The starting design is a helical minibinder of 90 residues that lies against the small ribosomal subunit protein bS16 from Bacteroidota, mostly through its first helix.

Starting design: SREDREDARLMREAMRYQLNRIGAMGEAAEDPEERRRARELAREGREILRRIEYPGDASPEERAEAVEVLRRAVEVDPDSLYPLYVMLEQ

Target: MPVKIRLQRMGRKKAPFYHIVIADSRSPRDGRFIEKIGTYNPTTIPASIDISSDSALTWLEKGAQPTDTVRKILSFKGILFHKHLLRGVKKGVLTQEQADVKWTQWQNDHSLKLNAAREKGRAGLKKKKNKKAAGK

Modelled complex:
């Protein structure tokens, strides 16, 4: 039976909070789990996703199957890319140092994309009295 | 699978919470145009979530509309609205 990586709802009725957990696919939804590997808290500003890359990578290598939603979270946090890089190290296509450089570059690029999107949204909400135009 | 549907439901709950917060924050804004835009964004987002029971089953038109609303929301606060609907398209 495959082990799953899935969300577990924890928070109060009006304050959602989620654990990201490793669980046997036969376990009850809100019941027993094997390990908590992270959290998703949509109630903070900004919302926080905190997940142990090392734990996630270990379980993925053992064949744990993320749900579609968790897979997208892992992709968004770069863990699937990191896994791809480490596989390249095992094959001898990359050294560990090269993988570390590429991982750091990904993290930096990811942060820049998020900041650019944040700045564009704030500018759109605040400054556009003129419809724009240029004012540059 | 049932686990996939449940996790999608949980993620929609989180996105609905965030969209409600964006609307509420916009209601506190002093600029009437800012209030209107934030309220409209929150309403559009909640309406799209209501129409989509399982994100993978959305029609192409529904998916495009959802992507655009979420793109606008992510630009306001990329971390708060975690753009899972956009990433569900892959």
């Amino acid at each position: 039976m495959p082990v799953k990586i899935r969300l577990q709802r924890m928070g109060r009725k009006k304050a959602p909070f989620y654990h990201i957990v490793i669980a046997d696919s036969r376990s009850p939804r809100d019941g027993r789990f094997i390990e908590k590997i992270g959290t998703y808290n949509p109630t903070t500003i900004p919302a926080s996703i905190d997940i142990s890359s090392d734990s996630a990578l270990t379980w993925l290598e053992k064949g744990a199957q993320p749900t579609d939603t968790v897979r997208k979270i892992l992709s968004f946090k770069g863990i699937l890319f990191h896994k791809h890089l480490l596989r390249g190290v095992k094959k001898g296509v990359l050294t560990q140092e090269q993988a570390d450089v590429k991982w750091t570059q990904w993290q930096n690029d990811h942060s820049l994309k998020l900041n650019a999107a944040r700045e564009k949204g704030r500018a759109g909400l605040k400054k556009k009295k003129n419809k724009k135009a240029a004012g540059k | 699978s049932r686990e996939d549907r449940e996790d999608a439901r949980l993620m929609r709950e989180a996105m609905r919470y965030q969209l409600n917060r964006i609307g509420a924050m916009g209601e506190a804004a002093e600029d009437p145009e800012e209030r209107r835009r934030a309220r409209e964004l929150a309403r559009e987002g909640r309406e799209i979530l209501r129409r989509i029971e399982y994100p993978g089953d959305a029609s192409p038109e529904e998916r495009a509309e959802a992507v655009e609303v979420l793109r606008r929301a992510v630009e306001v606060d990329p971390d708060s609205l975690y753009p899972l609907y956009v990433m569900l398209e892959q």

All structures and effects described here come from computational prediction and assessment of the interface, not from measurement.

Early in helix 1, the binder's Asp7 forms a salt bridge with target Arg29 and hydrogen bonds with target Thr67 and the Leu7 backbone. Binder Leu10, Met11 and Ala14 cover a patch formed by target Leu7, Tyr18, Tyr40 and Pro42. Further along, binder Glu13 pairs with target Arg9, while binder Tyr17, Gln18 and Arg21 meet the target loop from Pro42 to Ile45. Helix 4 adds a smaller footprint around target Pro46, Phe76 and Arg118. Each variant is compared with its parent, the best design so far.

The first variant puts serine in place of Asp79, which rests on target Pro46 and pairs with target Arg118. The mutation is predicted to be harmless. Serine touches both residues, and a backbone hydrogen bond to target Ala47 may offset the lost salt bridge. A tie leaves the parent in place.

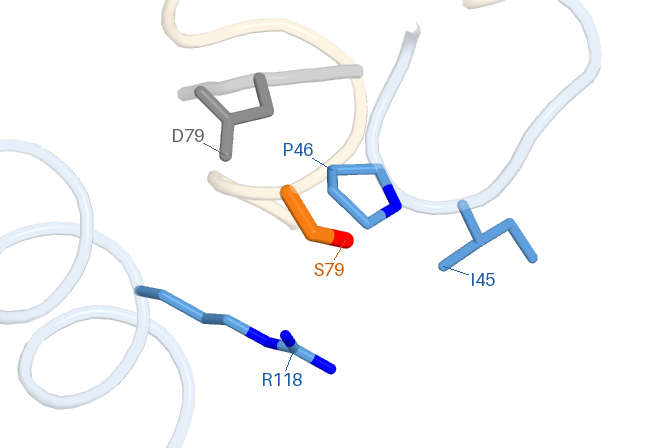
Serine (orange) in place of Asp79 (gray), with target Ile45, Pro46 and Arg118 in blue and the old binder overlaid on the new pose. Each close-up shows one of several predicted models, with close polar atoms joined by dashes; the text counts only contacts that most of the models share.

Next come lysine in place of Asp4 and leucine in place of both Glu13 and Glu75. Asp4 lies against target Thr67 and Asp68, Glu13 bonds to target Arg9 and Tyr18, and Glu75 grazes target Gly121. Computed binding goes down sharply. No reliable pose emerges, so the cause is uncertain, though losing the polar bonds of Glu13 is a plausible contributor.

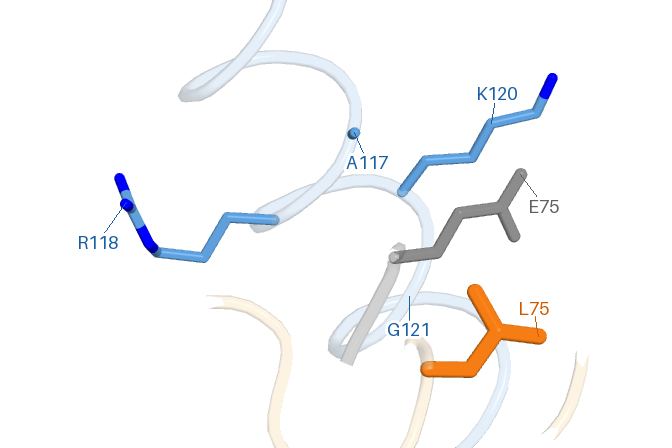
Leucine in place of Glu75, near target Ala117, Arg118, Lys120 and Gly121.

Another variant has methionine in place of Asp7, the partner of target Leu7, Arg29 and Thr67, and valine in place of Pro83, which touches target Phe76. The predicted effect is strongly negative, and the binder cannot be placed with confidence. Methionine cannot reproduce the carboxylate's bonds, which makes it the likelier culprit, but neither mutation is tested alone.

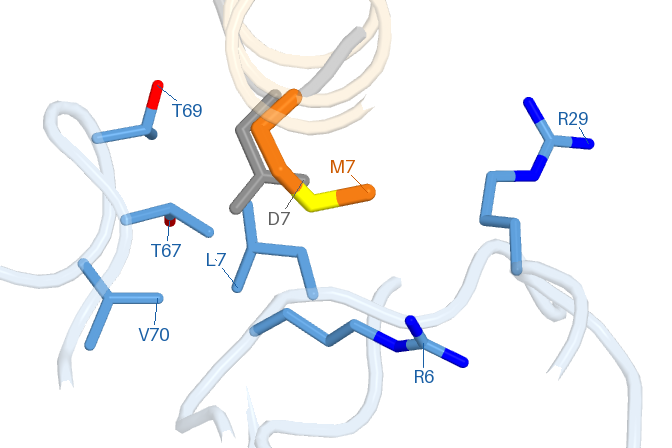
Methionine in place of Asp7, among target Arg6, Leu7, Arg29, Thr67 and Thr69.

Serine in place of Gln18 shortens a side chain that hydrogen bonds to the backbone of target Pro42. Computed binding holds about level. Serine makes no lasting contact, suggesting that this bond contributes little overall.

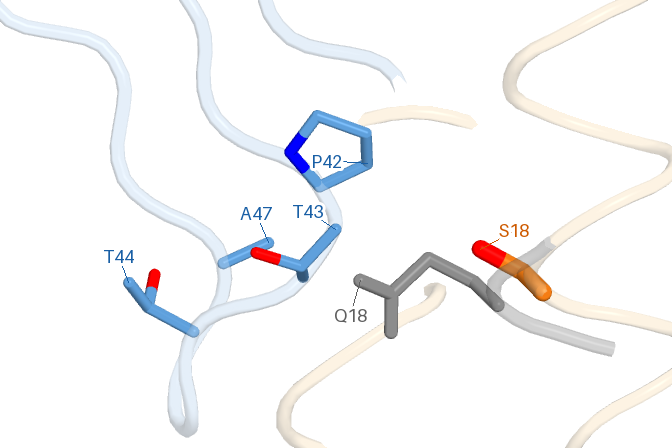
Serine in place of Gln18, beside target Pro42, Thr43, Thr44 and Ala47.

Isoleucine in place of Leu10 comes with threonine in place of Glu13 and leucine in place of Ala38. Leu10 and Glu13 both contact target Arg9 and Tyr18, while Ala38 is off the interface. The modelled interface deteriorates greatly. Ile10 loses target Arg9, Thr13 only brushes target Tyr18, and binder Ala14 loses that ring. The missing salt bridge may matter, as may the fit of two beta-branched side chains in a helix.

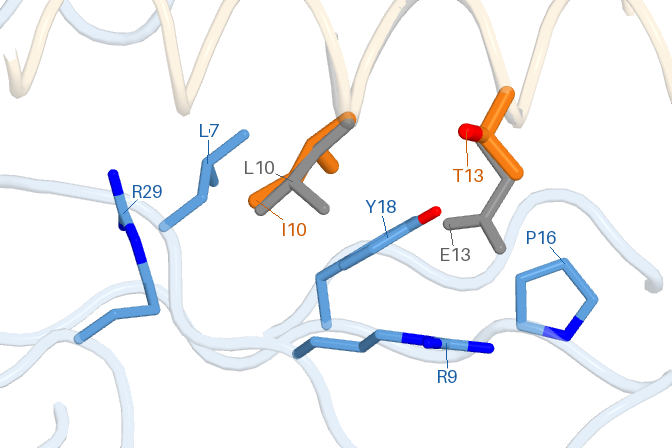
Isoleucine and threonine in place of Leu10 and Glu13, facing target Leu7, Arg9, Pro16 and Tyr18.

Alanine in place of Glu75 trims a residue that only skims target Gly121. The predicted effect is neutral. Alanine has an equally faint contact with target Leu125, as befits a peripheral position.

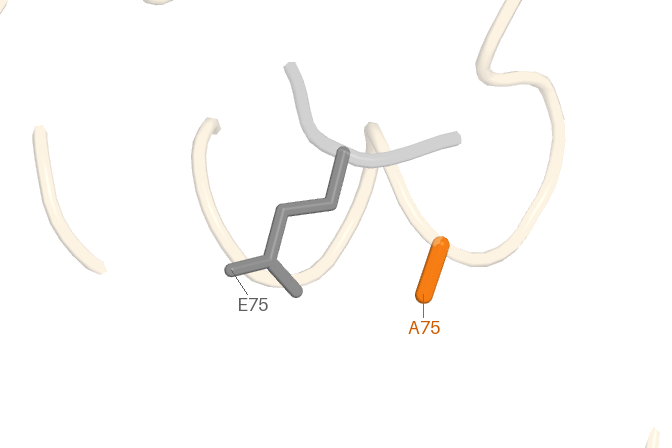
Alanine in place of Glu75, with the old binder overlaid on the new pose and no target residue close enough to draw.

The next variant has leucine in place of both Ala8 and Tyr17, and glutamate in place of Val76. Tyr17 lies across target Pro16, Pro42 and Thr43, while the other two lightly touch target Thr69 and Leu125. The combination is expected to hurt. Leu8 gains a backbone hydrogen bond to target Thr69 and Glu76 remains marginal, but Leu17 reaches only target Pro16. The smaller side chain probably cannot span both loops.

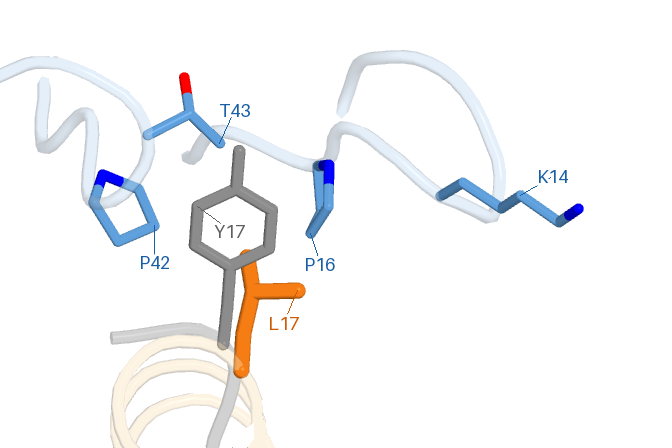
Leucine in place of Tyr17, near target Lys14, Pro16, Pro42 and Thr43.

Tyrosine in place of Glu6 changes a residue that leans on target Arg29. Computed binding is essentially unchanged. The ring leans on the same arginine, so a negative charge seems optional here.

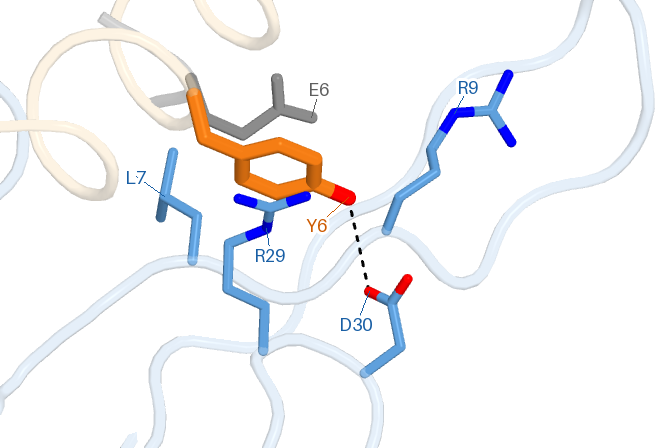
Tyrosine in place of Glu6, with target Leu7, Arg9, Arg29 and Asp30.

Arginine in place of Glu53 and alanine in place of Gly56 alter loop residues with no stable target contact. The pair is predicted to be harmless, presumably because the new residues also stay clear of the interface.

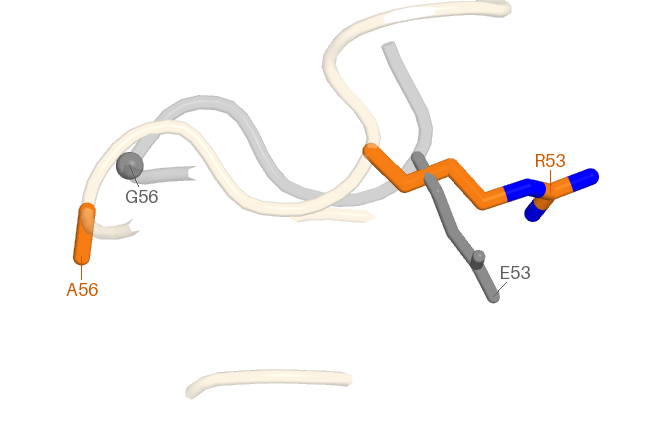
Arginine and alanine in place of Glu53 and Gly56, with no target residue close enough to draw.

Isoleucine in place of Met11 is combined with methionine in place of Tyr17 and leucine in place of Pro78. Met11 sits on target Tyr40 and Thr69, Tyr17 spans target Pro16 and Pro42, and Pro78 grazes target Arg118. Computed binding goes down steeply. The contacts do not explain this, since positions 11 and 17 keep their partners and Leu78 loses only a faint touch.

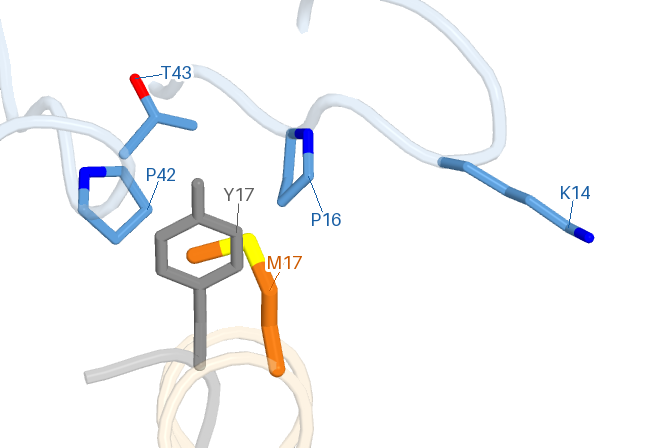
Methionine in place of Tyr17, near target Lys14, Pro16, Pro42 and Thr43.

Glutamate in place of Leu10 brings a charge to a position nestled against target Leu7, Arg9 and Tyr18. It is predicted to be harmful. Glu10 gains salt bridges to target Arg9 and Arg29 but leaves target Leu7, and target Tyr18 loses its hydrogen bond from binder Glu13 and its packing with binder Ala14. Nonpolar fit appears to be worth more here than extra charge pairs.

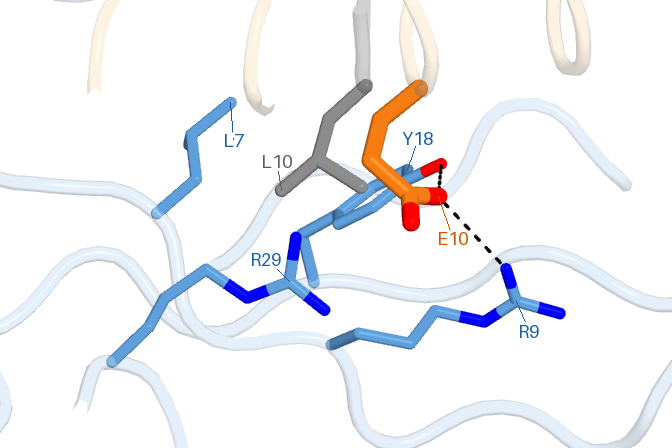
Glutamate in place of Leu10, among target Leu7, Arg9, Tyr18 and Arg29.

Aspartate in place of Glu13 shortens the partner of target Arg9, Pro16 and Tyr18, while glutamate in place of Pro83 changes a neighbour of target Phe76. The modelled interface fares about the same. Asp13 keeps only the salt bridge, and Glu83 adds contact with target Ile49. The charge pair may be what matters most at position 13, although the mutations could offset each other.

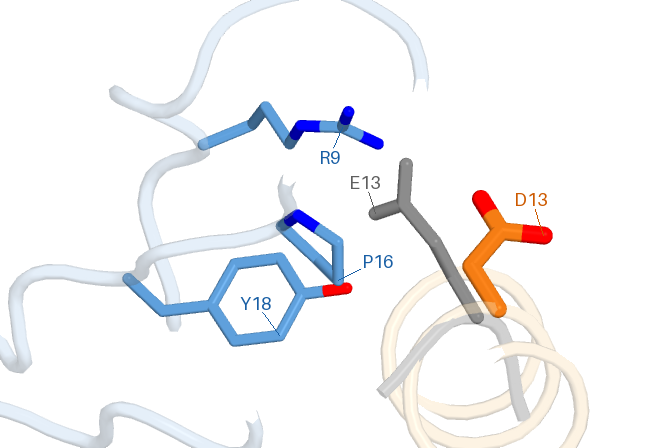
Aspartate in place of Glu13, facing target Arg9, Pro16 and Tyr18.

Aspartate in place of Glu3, which touches target Lys4, comes with alanine in place of Leu41, which has no target partner. Computed binding goes up, and this variant becomes the parent. Asp3 forms salt bridges with target Arg6 and Arg29, although binder Met87 loses target Phe76. The shorter acid probably positions its charge better, but an indirect contribution from Ala41 remains possible.

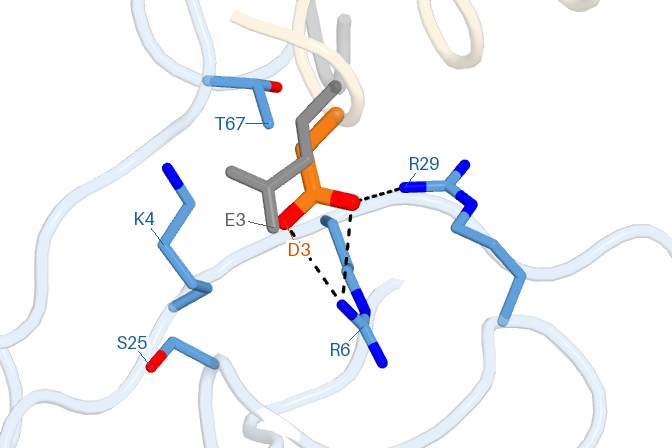
Aspartate in place of Glu3, near target Lys4, Arg6 and Arg29.

On this parent, alanine in place of Gln18 removes a side chain resting on target Pro42. The mutation is predicted to be helpful and is carried forward. Alanine makes no lasting contact; elsewhere, binder Tyr82 gains target Ala117, while binder Arg21 loses hydrogen bonds to target Pro42 and Thr44. Alanine's preference for helices might explain why it helps where serine does not, though their parents also differ.

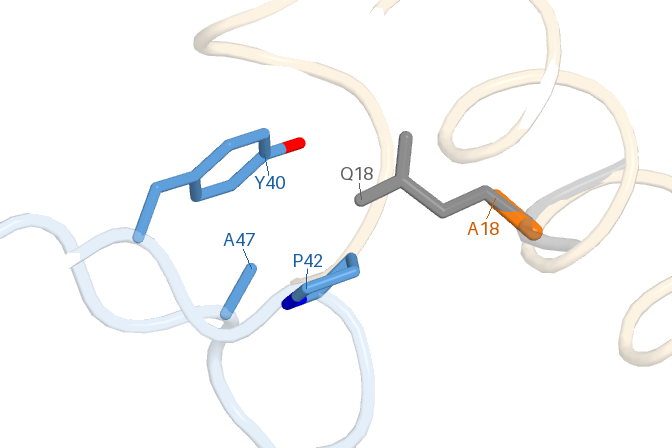
Alanine in place of Gln18, beside target Tyr40, Pro42 and Ala47.

Next are glutamate in place of Asp3, phenylalanine in place of Tyr82 and isoleucine in place of Val86. Asp3 pairs with target Arg6 and Arg29, Tyr82 meets target Leu114 and Ala117, and Val86 meets target Phe76. The predicted effect is negative. Phe82 and Ile86 keep those contacts, whereas Glu3 trades its salt bridges for a touch on target Lys4. This supports a preference for aspartate without isolating it.

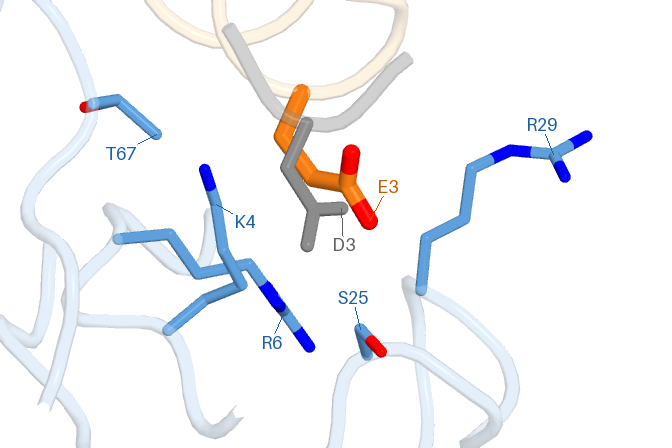
Glutamate in place of Asp3, near target Lys4, Arg6 and Arg29.

Serine in place of Glu34 and leucine in place of Val86 change residues lying on target Leu125 and Phe76, respectively. The modelled interface deteriorates. Ser34 hardly reaches its partner, Leu86 keeps its own, and binder Asp79 loses target Ile45. Weaker packing there may outweigh the contacts that helix 1 gains with target Pro42 and Thr44.

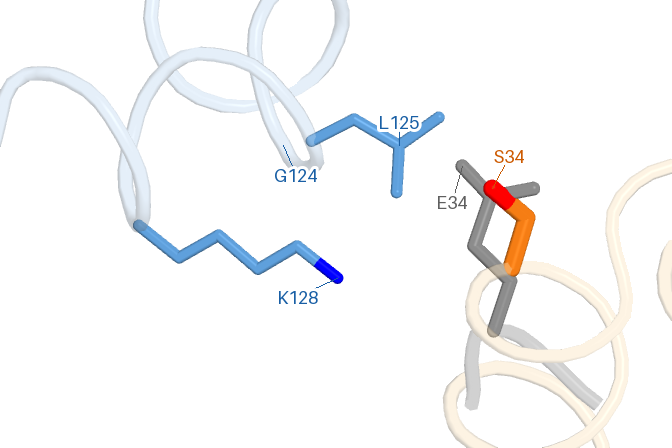
Serine in place of Glu34, with target Gly124, Leu125 and Lys128.

Another variant carries serine in place of Tyr17, tryptophan in place of Asp31 and phenylalanine in place of Tyr82. Tyr17 touches target Pro16 and Thr43, Asp31 touches target Lys128, and Tyr82 touches target Leu114 and Ala117. Together the mutations are expected to hurt badly. Ser17 retains only target Pro16, Trp31 shifts to target Lys129 and Lys132, and Phe82 exchanges target Ala117 for target Phe76. Losing the ring at position 17 is one likely cause.

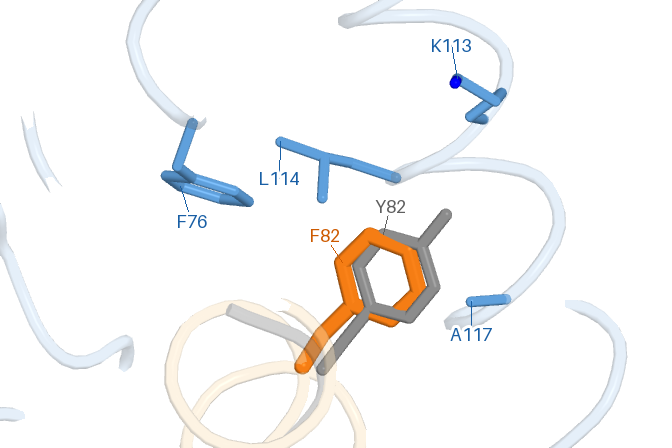
Phenylalanine in place of Tyr82, among target Phe76, Lys113, Leu114 and Ala117.

Histidine in place of Asp7 is paired with tyrosine in place of Arg21. Asp7 bonds to target Leu7, Arg29 and Thr67, and Arg21 to the backbone of target Thr43. Computed binding goes down markedly, leaving no trustworthy pose. This again fits an anchoring role for Asp7, though position 21 may share the blame.

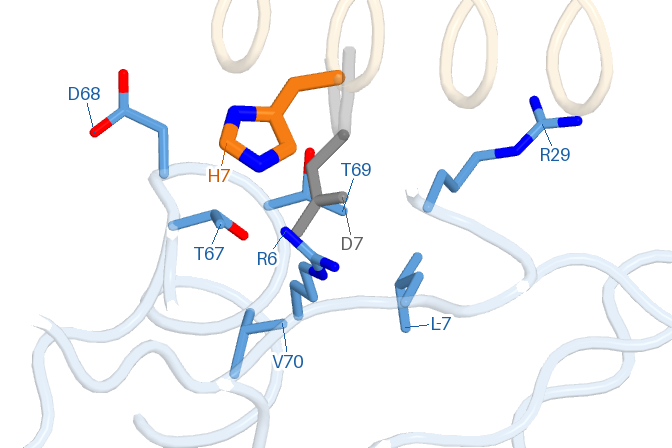
Histidine in place of Asp7, among target Arg6, Leu7, Arg29, Thr67 and Thr69.

Glutamate in place of Arg39, alanine in place of Gly56 and phenylalanine in place of Leu81 all change residues without a steady target partner. The modelled interface improves, and all three are kept. The contacts offer no explanation: none of the new residues engages the target, and binder Asp79 loses a salt bridge to target Arg122. Altered internal packing or a more negative charge near this basic target might contribute.

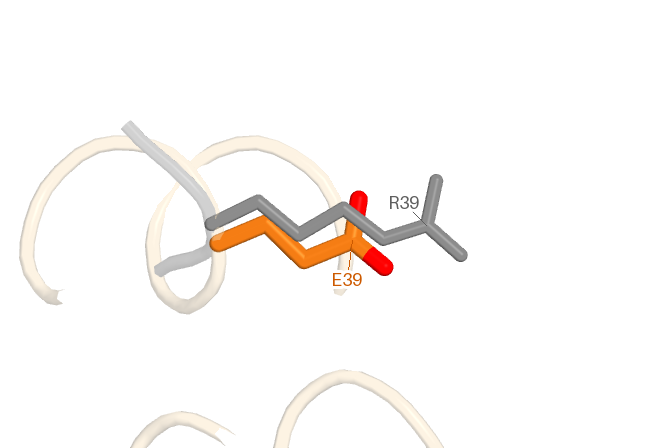
Glutamate in place of Arg39, with no target residue close enough to draw.

That variant is the best overall, with a confidently modelled interface and predicted binding far better than at the start. It carries Asp3, Ala18, Glu39, Ala41, Ala56 and Phe81.

Final design: SRDDREDARLMREAMRYALNRIGAMGEAAEDPEERRRAEEAAREGREILRRIEYPADASPEERAEAVEVLRRAVEVDPDSFYPLYVMLEQ

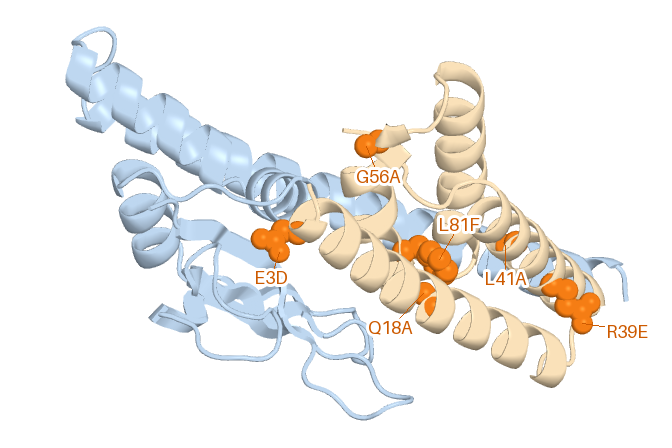
The final complex, with the target pale blue, the binder pale orange and the side chains that differ from the start as orange spheres.

For this target, the predictions favor a first helix that combines well-placed acids with nonpolar packing. They favor aspartate at binder position 3 for target Arg6 and Arg29, aspartate at 7 for target Arg29, Thr67 and the Leu7 backbone, and either acid at 13 for target Arg9. Binder Leu10, Met11 and Ala14 cover the patch around target Tyr18 and Tyr40, tyrosine at 17 reaches the target's loops, and alanine suits position 18. On helix 4, the best design keeps Tyr82 and Val86 against target Phe76, while binder positions 6, 75 and 79 each tolerate a substitution.

The predictions argue against glutamate at position 10, even though it makes new salt bridges. They also discourage replacing binder Asp7, Tyr17, Tyr82 or Val86, removing the acid at 13, and putting beta-branched residues at 10, 11 or 13, although those warnings rest on variants with several mutations at once.